Researcher: The target is a Sel1 repeat protein from Pseudomonadota.

Target sequence: MEAGRFEEAMEVFRPLARSGNADAEELIGVLYALGLGVERDPERAFDWYLRSSMKGHPGAQSGLGWYYETGLGLPAPDPVRAYLWYALSAIGGDEDALDSLEHITPRLSAEERARAEVLVDDYRVWMYPFR

Starting nanobody sequence: EVQLVESGGGVVQPGGSLRLSCAASGFDISRRILYWYRQAAGIERELIAAIIGPTRTFYVDSVKGRFTISRDNSENTMYLQMNSLRAEDTGLYYCATDDDTSSKTRSFYWGQGTLVTVSS

Predicted structure:
């Protein structure tokens, strides 16, 4: 029941992702995160979330922030980049990302918070030009 | 010590609702992927729902639209709201989380399970 359905889903999503569809990229990330139709692979899940996030997909940006926060798929956690991607997600309209920002903020030093805010300002200019 | 304790199971008629709880201790649920699995008699445990990070949820088709996974970080508790229950939903329900140190394998911490019986 499970394996064949998810393998079929991957076959649908791969061509869409190849053409740059950010929704498909995020969903492929979910399949790798959970090991559905593929062997579980946090590094590949992170890579797919990053691709989708760079295209301004707010849901993927929230997920990418969480990967940076926990360090899944990475050598170590990176709370500065977690803050960055949660902030971009919130700017892009994902209201749940505001809760994630509140959660991560106490984990940053004052210096780290300042660096994170510089990154947010740099990214938002080109990613969300009307915000 | 990592612990997961399910509660809220019971006997319900078809079409009814139940809300399962998964109380966690020894870790912060906001930092883990969280799962609900179900096991019917004579069958292997099957994934039915998961929550990844802050907001991303996943459901298998057999429960999509009827079940809702959620969590309350302040209570360190995950929930499964089960509506429009059917006889095939009968089984033991387990919550689970990954062992973060096991990068590619599913090395899980499991609860004891809570029994849901859907019968007329």
């Amino acid at each position: 029941m499970e394996a064949g359905r998810f393998e079929e889903a991957m076959e649908v999503f791969r061509p869409l992702a190849r053409s740059g569809n950010a929704d498909a990229e995020e969903l492929i990330g979910v399949l790798y995160a959970l090991g559905l139709g593929v062997e579980r692979d946090p590094e590949r899940a992170f890579d797919w979330y990053l691709r989708s996030s760079m295209k301004g997909h707010p849901g993927a940006q929230s997920g990418l922030g969480w990967y940076y926060e926990t360090g899944l798929g990475l050598p170590a956690p990176d709370p500065v980049r977690a803050y960055l991607w949660y902030a971009l997600s919130a700017i892009g309209g994902d209201e749940d990302a505001l809760d994630s920002l509140e959660h991560i903020t106490p984990r940053l030093s004052a210096e780290e918070r300042a660096r994170a805010e510089v990154l947010v300002d740099d990214y938002r200019v080109w990613m969300y030009p009307f915000r | 010590e990592v612990q997961l304790v399910e509660s809220g199971g019971g006997v319900v008629q078809p079409g009814g609702s139940l809300r399962l709880s998964c109380a966690a201790s020894g870790f912060d649920i906001s930092r883990r992927i969280l799962y609900w699995y179900r096991q019917a008699a004579g069958i292997e445990r099957e994934l039915i729902a998961a929550i990844i990070g802050p907001t991303r949820t996943f459901y298998v088709d057999s429960v999509k639209g009827r079940f809702t996974i959620s969590r309350d970080n302040s209570e360190n508790t995950m929930y499964l709201q089960m509506n429009s229950l059917r006889a095939e939903d009968t089984g033991l329900y387990y919550c689970a989380t990954d062992d973060d140190t096991s990068s590619k394998t599913r090395s899980f911490y499991w609860g004891q399970g809570t029994l849901v019986t859907v019968s007329s």

Modeller: All the structures and binding outcomes discussed here are computed predictions, not measurements.

Researcher: What does R31K/R32I/S102R do to the nanobody?

Modeller: The modelled interaction gets much weaker, so the starting design remains the current lead. In CDR1, the binder's Arg31 forms a salt bridge with target Glu69 and a hydrogen bond to its backbone. Lys31 loses both, yet stays near the like charge of target Arg107. That may outweigh the new hydrogen bonds from binder Arg102 to the backbone of target Thr70, Gly71 and Leu74, though the mutations' effects cannot be separated.

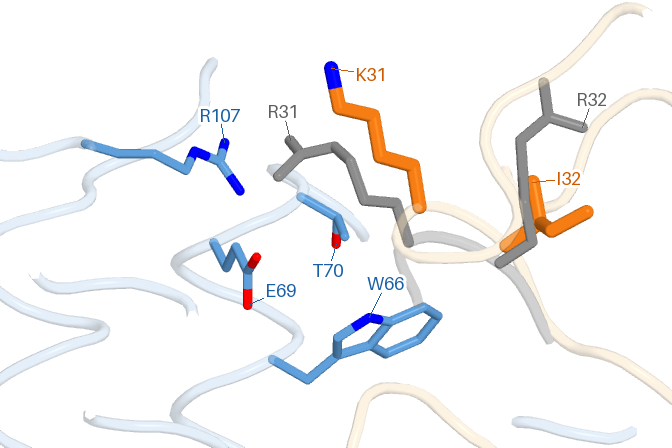
R31K and R32I near target Trp66, Glu69 and Arg107, with old side chains gray, new ones orange and target residues blue. Dashes in these pictures mark polar contacts in a single prediction; the text goes by what most predictions agree on, which may be fewer bonds.

Researcher: What about F58Y, in CDR2?

Modeller: It weakens the modelled interaction. The binder's Phe58 rests against target Phe6, Leu34 and Leu36, and tyrosine keeps the same partners, so the contacts don't explain the loss. Possibly its hydroxyl is poorly suited to so nonpolar a patch.

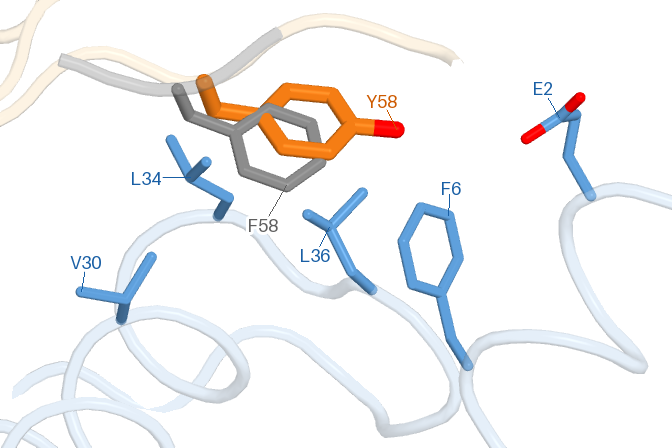
F58Y beside target Phe6, Val30, Leu34 and Leu36.

Researcher: How does A50G fare?

Modeller: Predicted binding is much weaker. The binder's Ala50 touches target Leu34, and with glycine there is no reliable placement of the nanobody. Removing the methyl group may cost packing and also loosen the backbone supporting CDR2.

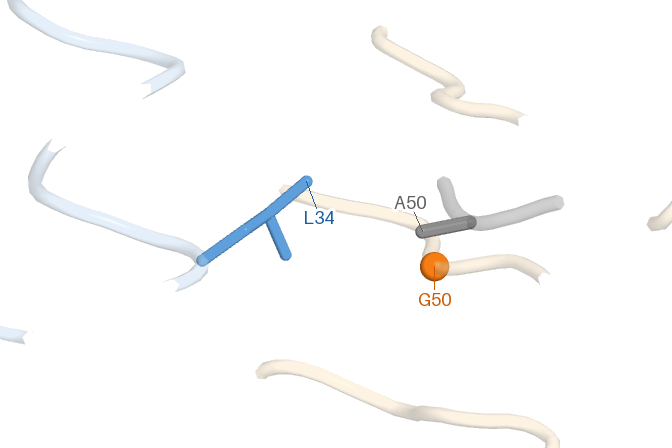
A50G next to target Leu34.

Researcher: And T101M, in CDR3?

Modeller: The modelled interaction gets stronger, and this variant becomes the current lead. The binder's Thr101 has no consistent partner, whereas Met101 reaches target Trp66 and Leu72. A long, flexible, nonpolar side chain probably covers hydrophobic surface that threonine cannot. The backbone of binder Asp100 also gains a hydrogen bond to target Arg40.

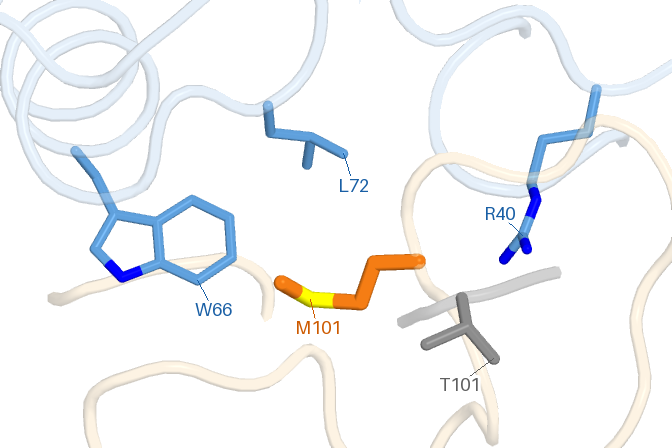
T101M near target Arg40, Trp66 and Leu72, with the old binder laid onto the new pose.

Researcher: What happens with R32K?

Modeller: The modelled interaction is essentially unchanged, so the current lead keeps Arg32. Both arginine and lysine only graze target Trp66, which suggests there is little for this swap to disturb.

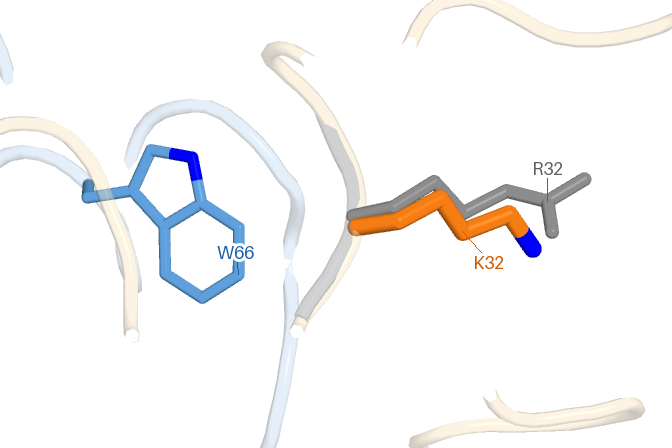
R32K beside target Trp66.

Researcher: What does F58M/D98N/D100K do?

Modeller: It leaves the modelled interaction far weaker, with no dependable bound arrangement. In the current lead, Phe58 covers the nonpolar patch around target Leu34, while target Arg40 forms a salt bridge with binder Asp98 and a hydrogen bond with the backbone of binder Asp100. Removing both acids and adding a lysine near that arginine is plausibly unfavorable, but F58M may contribute too.

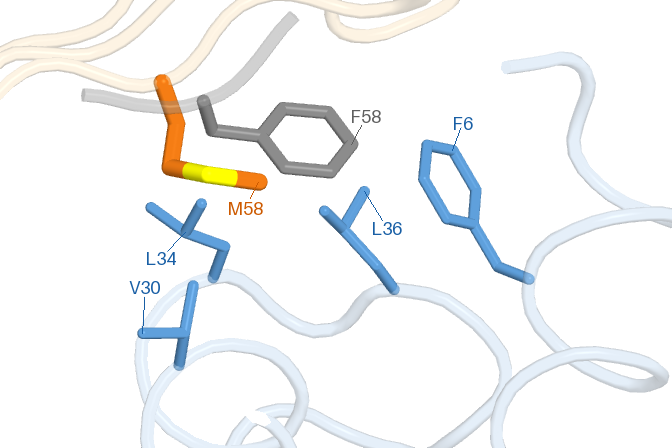
F58M with target Phe6, Val30, Leu34 and Leu36.

Researcher: How about R32M/P54L/F58W?

Modeller: This variant is predicted to bind more weakly. The binder's Pro54 lies against target Trp66 and Tyr86, but Leu54 meets target Ser100 and His103 instead. Binder Trp58 keeps phenylalanine's partners and adds target Val30, while binder Met32 stays peripheral. Leaving the aromatic rings or accommodating the bulky tryptophan could be the cost, though neither is tested alone.

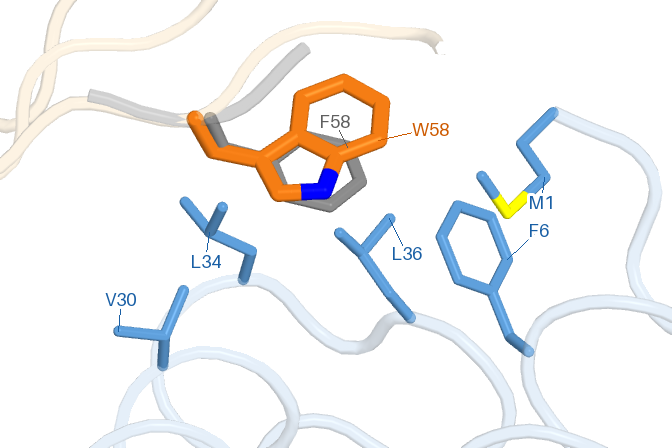
F58W among target Phe6, Val30, Leu34 and Leu36.

Researcher: And D100T on its own?

Modeller: The modelled interaction weakens sharply. Binder Thr100 only brushes target Arg40 and Leu72, and the backbone hydrogen bonds from binder positions 100 and 103 to Arg40 disappear. Binder Met101 also loses its hold on target Trp66 and Leu72. Since the losses spread to its neighbors, the aspartate probably helps set the shape of CDR3, and its charge may suit the nearby arginine.

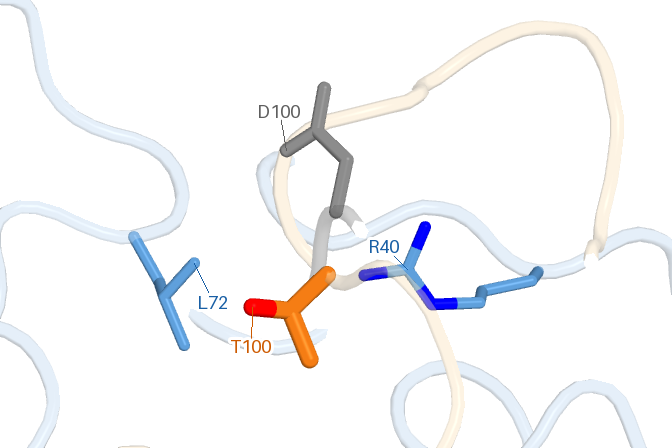
D100T near target Arg40 and Leu72.

Researcher: What comes of S102N?

Modeller: A stronger modelled interaction, so S102N joins T101M in the current lead. The binder's Ser102 hardly reaches the target, but Asn102 lies against target Leu72 and hydrogen-bonds to the backbone of Gly71 and Gly73 in the same loop. The longer amide seems well matched to that exposed backbone. The gain comes even though binder Ala50 and Ile52 lose contact with target Leu34, and binder Asp100 loses its backbone bond to target Arg40.

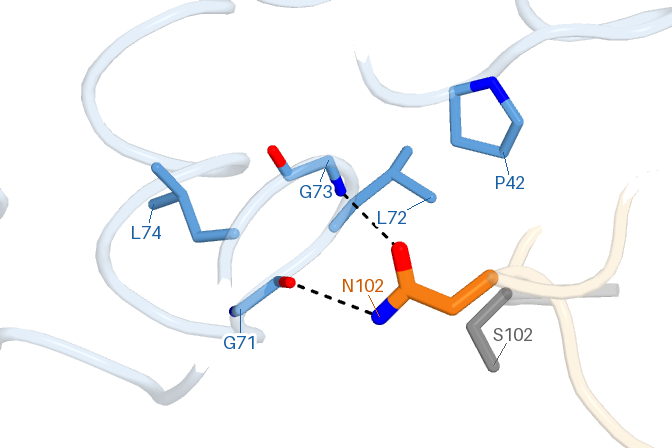
S102N beside target Pro42, Gly71, Leu72 and Gly73.

Researcher: What is the result of R31W/G53Y/S103W?

Modeller: Modelled binding becomes much weaker, and no trustworthy complex emerges. The variant removes binder Arg31's salt bridge to target Glu69. It also puts large rings at binder Gly53, close to target Trp66, and binder Ser103, close to target Arg40 and Pro42. Crowding is a reasonable guess, but it cannot be pinned on any one mutation.

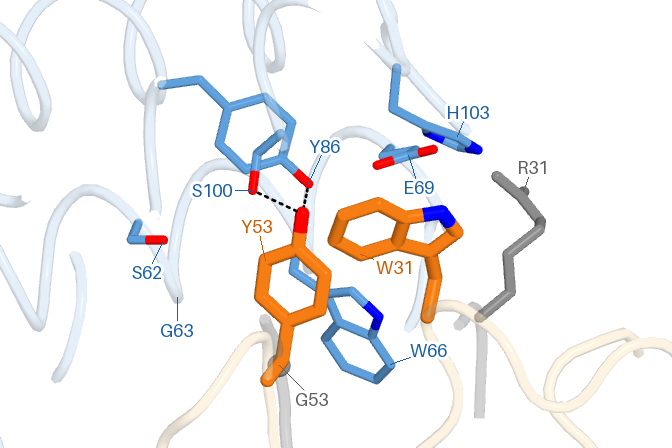
R31W and G53Y near target Ser62, Trp66, Glu69 and His103.

Researcher: And R31L/R32N/F58I?

Modeller: The modelled interaction strengthens, and all three mutations pass into the current lead. Binder Leu31 still lies against target Glu69 and Thr70. It gives up arginine's salt bridge and hydrogen bond, but no longer holds a positive charge near target Arg107. Binder Ile58 keeps target Phe6 and Leu34 and trades Leu36 for Val30, while binder Asn32 scarcely meets the target. Reduced repulsion or a better nonpolar fit could be responsible, so the credit belongs to the combination.

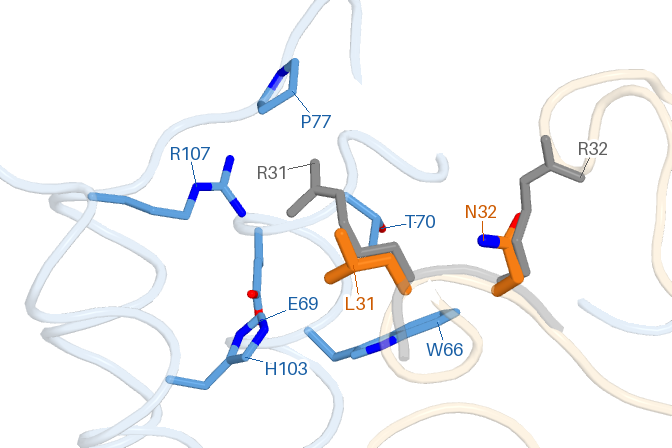
R31L and R32N near target Trp66, Glu69, Thr70 and Arg107.

Researcher: How does D28E/I33L/I58L compare?

Modeller: Its modelled interaction is weaker. Binder Glu28 gains a salt bridge with target Arg107, and binder Leu33 adds contact with target Trp66. However, binder Leu58 exchanges target Val30 and Leu34 for Leu36, binder Ile52 comes away from target Trp66, and binder Tyr35 loses a hydrogen bond to target Arg40. Leucine branches differently from isoleucine, and the altered fit may cost more than the new salt bridge supplies.

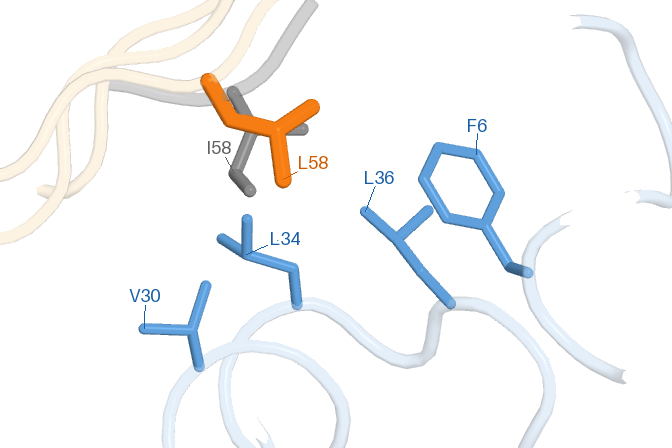
I58L with target Phe6, Val30, Leu34 and Leu36.

Researcher: What does P54I change?

Modeller: Predicted binding stays about level, and the current lead keeps Pro54. Isoleucine retains proline's contacts with target Ser62 and Trp66 and extends to target Tyr86 and Asp96. The extra packing may merely offset the loss of proline's rigidity.

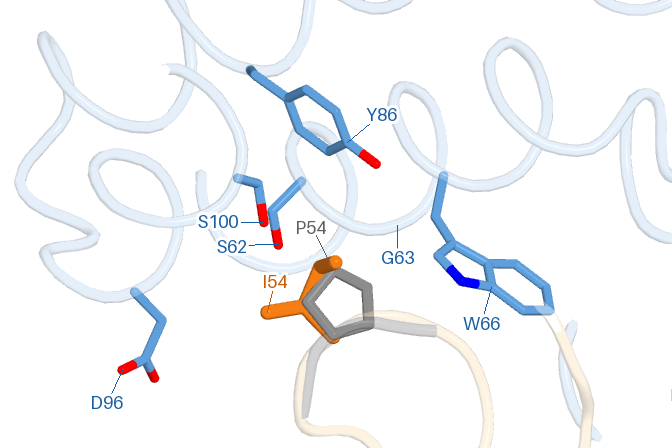
P54I among target Ser62, Trp66, Tyr86 and Asp96.

Researcher: What about L31Y?

Modeller: It makes no appreciable difference to the modelled interaction, so binder Leu31 stays. Tyrosine keeps target Glu69 and Thr70, reaches target His103 and hydrogen-bonds to target Arg107. The contacts don't explain why this brings no gain, although an exposed hydrogen bond often just replaces one to water.

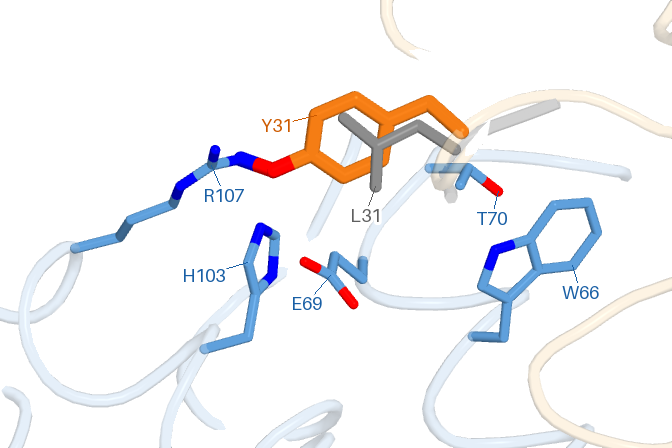
L31Y beside target Glu69, Thr70, His103 and Arg107.

Researcher: And Y35M?

Modeller: The modelled interaction gets far weaker. The binder's Tyr35 both leans on target Leu34 and hydrogen-bonds to target Arg40, and with methionine the nanobody finds no convincing position. Methionine has neither the rigid ring nor the hydroxyl, so it probably cannot fill this partly nonpolar, partly polar site in the same way.

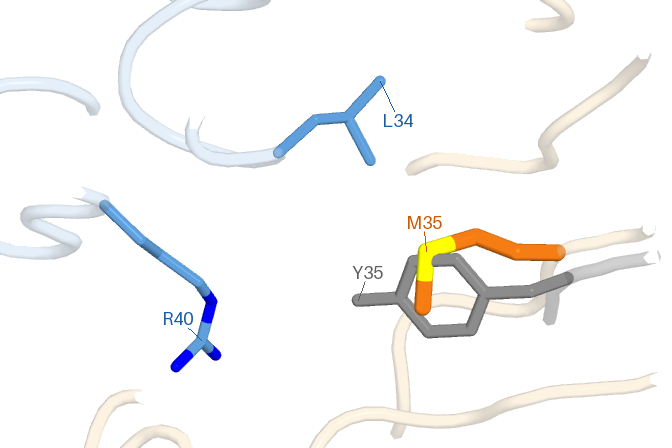
Y35M near target Leu34 and Arg40.

Researcher: How does S30T/Y35I/G53Y turn out?

Modeller: Much weaker in predicted binding, with a complex too uncertain to read contacts from. In the current lead, Ser30 bonds through its backbone to target Trp66, Gly53 sits close to that ring, and Tyr35 spans target Leu34 and Arg40. Replacing Tyr35 and introducing G53Y have each appeared in an earlier large loss, so either may matter here.

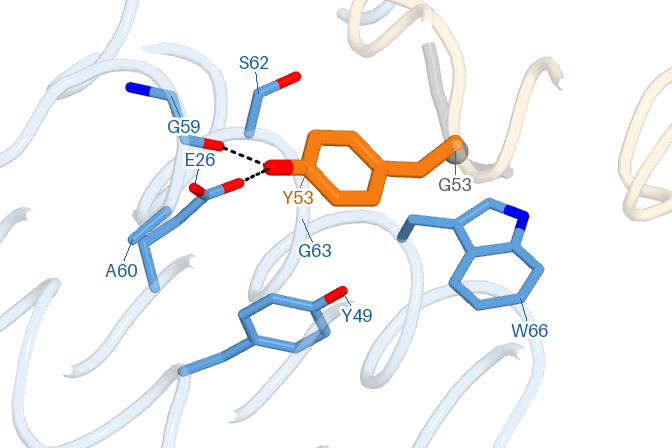
G53Y among target Glu26, Tyr49, Ser62 and Trp66.

Researcher: What does S30F do?

Modeller: The modelled interaction holds steady, and the mutation is not carried forward. Binder Phe30 preserves the backbone hydrogen bond to target Trp66 and adds packing against Trp66 and target Ser100. A bond made by the backbone can survive a change of side chain, which may explain the tolerance.

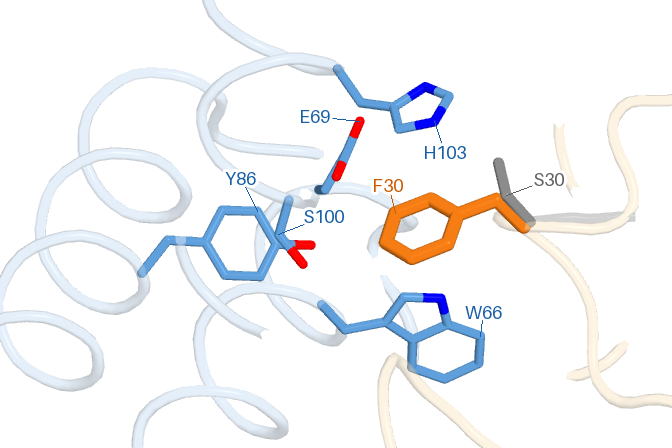
S30F near target Trp66, Ser100 and His103.

Researcher: And L31N/T55S/R106Q?

Modeller: Modelled binding is much the same, leaving the current lead in place. Binder Asn31 only skims target Glu69 and Thr70, while binder Ser55 adds a hydrogen bond to target Asp96. Binder Gln106 keeps arginine's bond to the backbone of target Leu34, suggesting that this needs a donor more than a charge. Target Arg40 loses its bond to binder Tyr35 but gains bonds to the CDR3 backbone, so gains and losses may cancel.

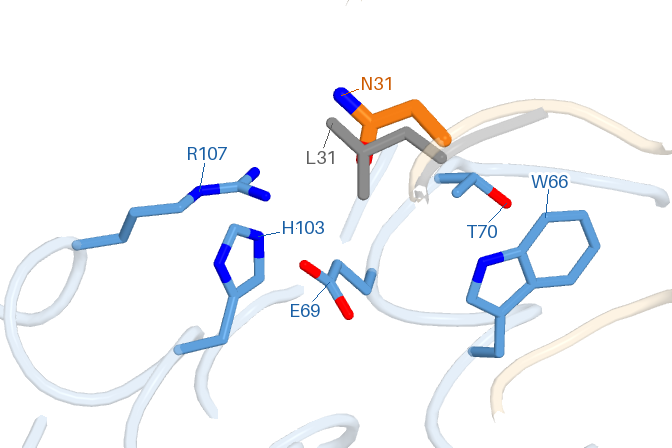
L31N beside target Trp66, Glu69 and Thr70.

Researcher: Which design is best overall?

Modeller: The one carrying R31L/R32N/F58I/T101M/S102N. Its modelled interaction is much stronger than the starting design's, and its interface is predicted with confidence.

Final sequence: EVQLVESGGGVVQPGGSLRLSCAASGFDISLNILYWYRQAAGIERELIAAIIGPTRTIYVDSVKGRFTISRDNSENTMYLQMNSLRAEDTGLYYCATDDDMNSKTRSFYWGQGTLVTVSS

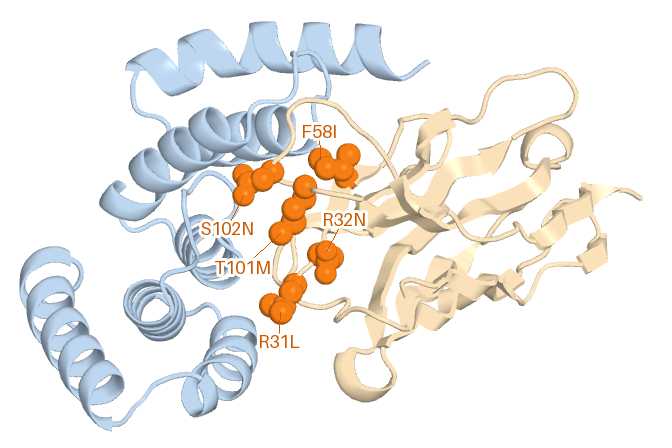
The whole final complex, with the target pale blue, the binder pale orange and side chains that differ from the start as orange spheres.

Researcher: What does this target want from a binder?

Modeller: The predictions favor nonpolar cover for its hydrophobic patches. The binder's Ile33, Tyr35, Leu47 and Ile58 cover the surface formed by target Phe6, Val30, Leu34 and Leu36. Binder Ile52, Pro54 and Met101 gather around target Trp66, with Met101 also reaching target Leu72. The clearest individual gains are that long nonpolar side chain at binder position 101 and an amide at 102 that bonds to the target's loop backbone. Leucine at binder position 31 and isoleucine at 58 are favored as part of a set with Asn32.

Complementary charges surround these patches: binder Arg56, Asp61, Asp98 and Lys104 pair with target Glu26, Arg5, Arg40 and Asp41, respectively, though none is tested alone.

On the binder, the predictions favor keeping Tyr35, Ala50 and Asp100 and avoiding tyrosine at 58. They also hint against a bulky residue at 53, although that appears only in combinations. Positions 30, 31, 32 and 54 tolerate some substitutions, but added contacts there do not by themselves strengthen predicted binding.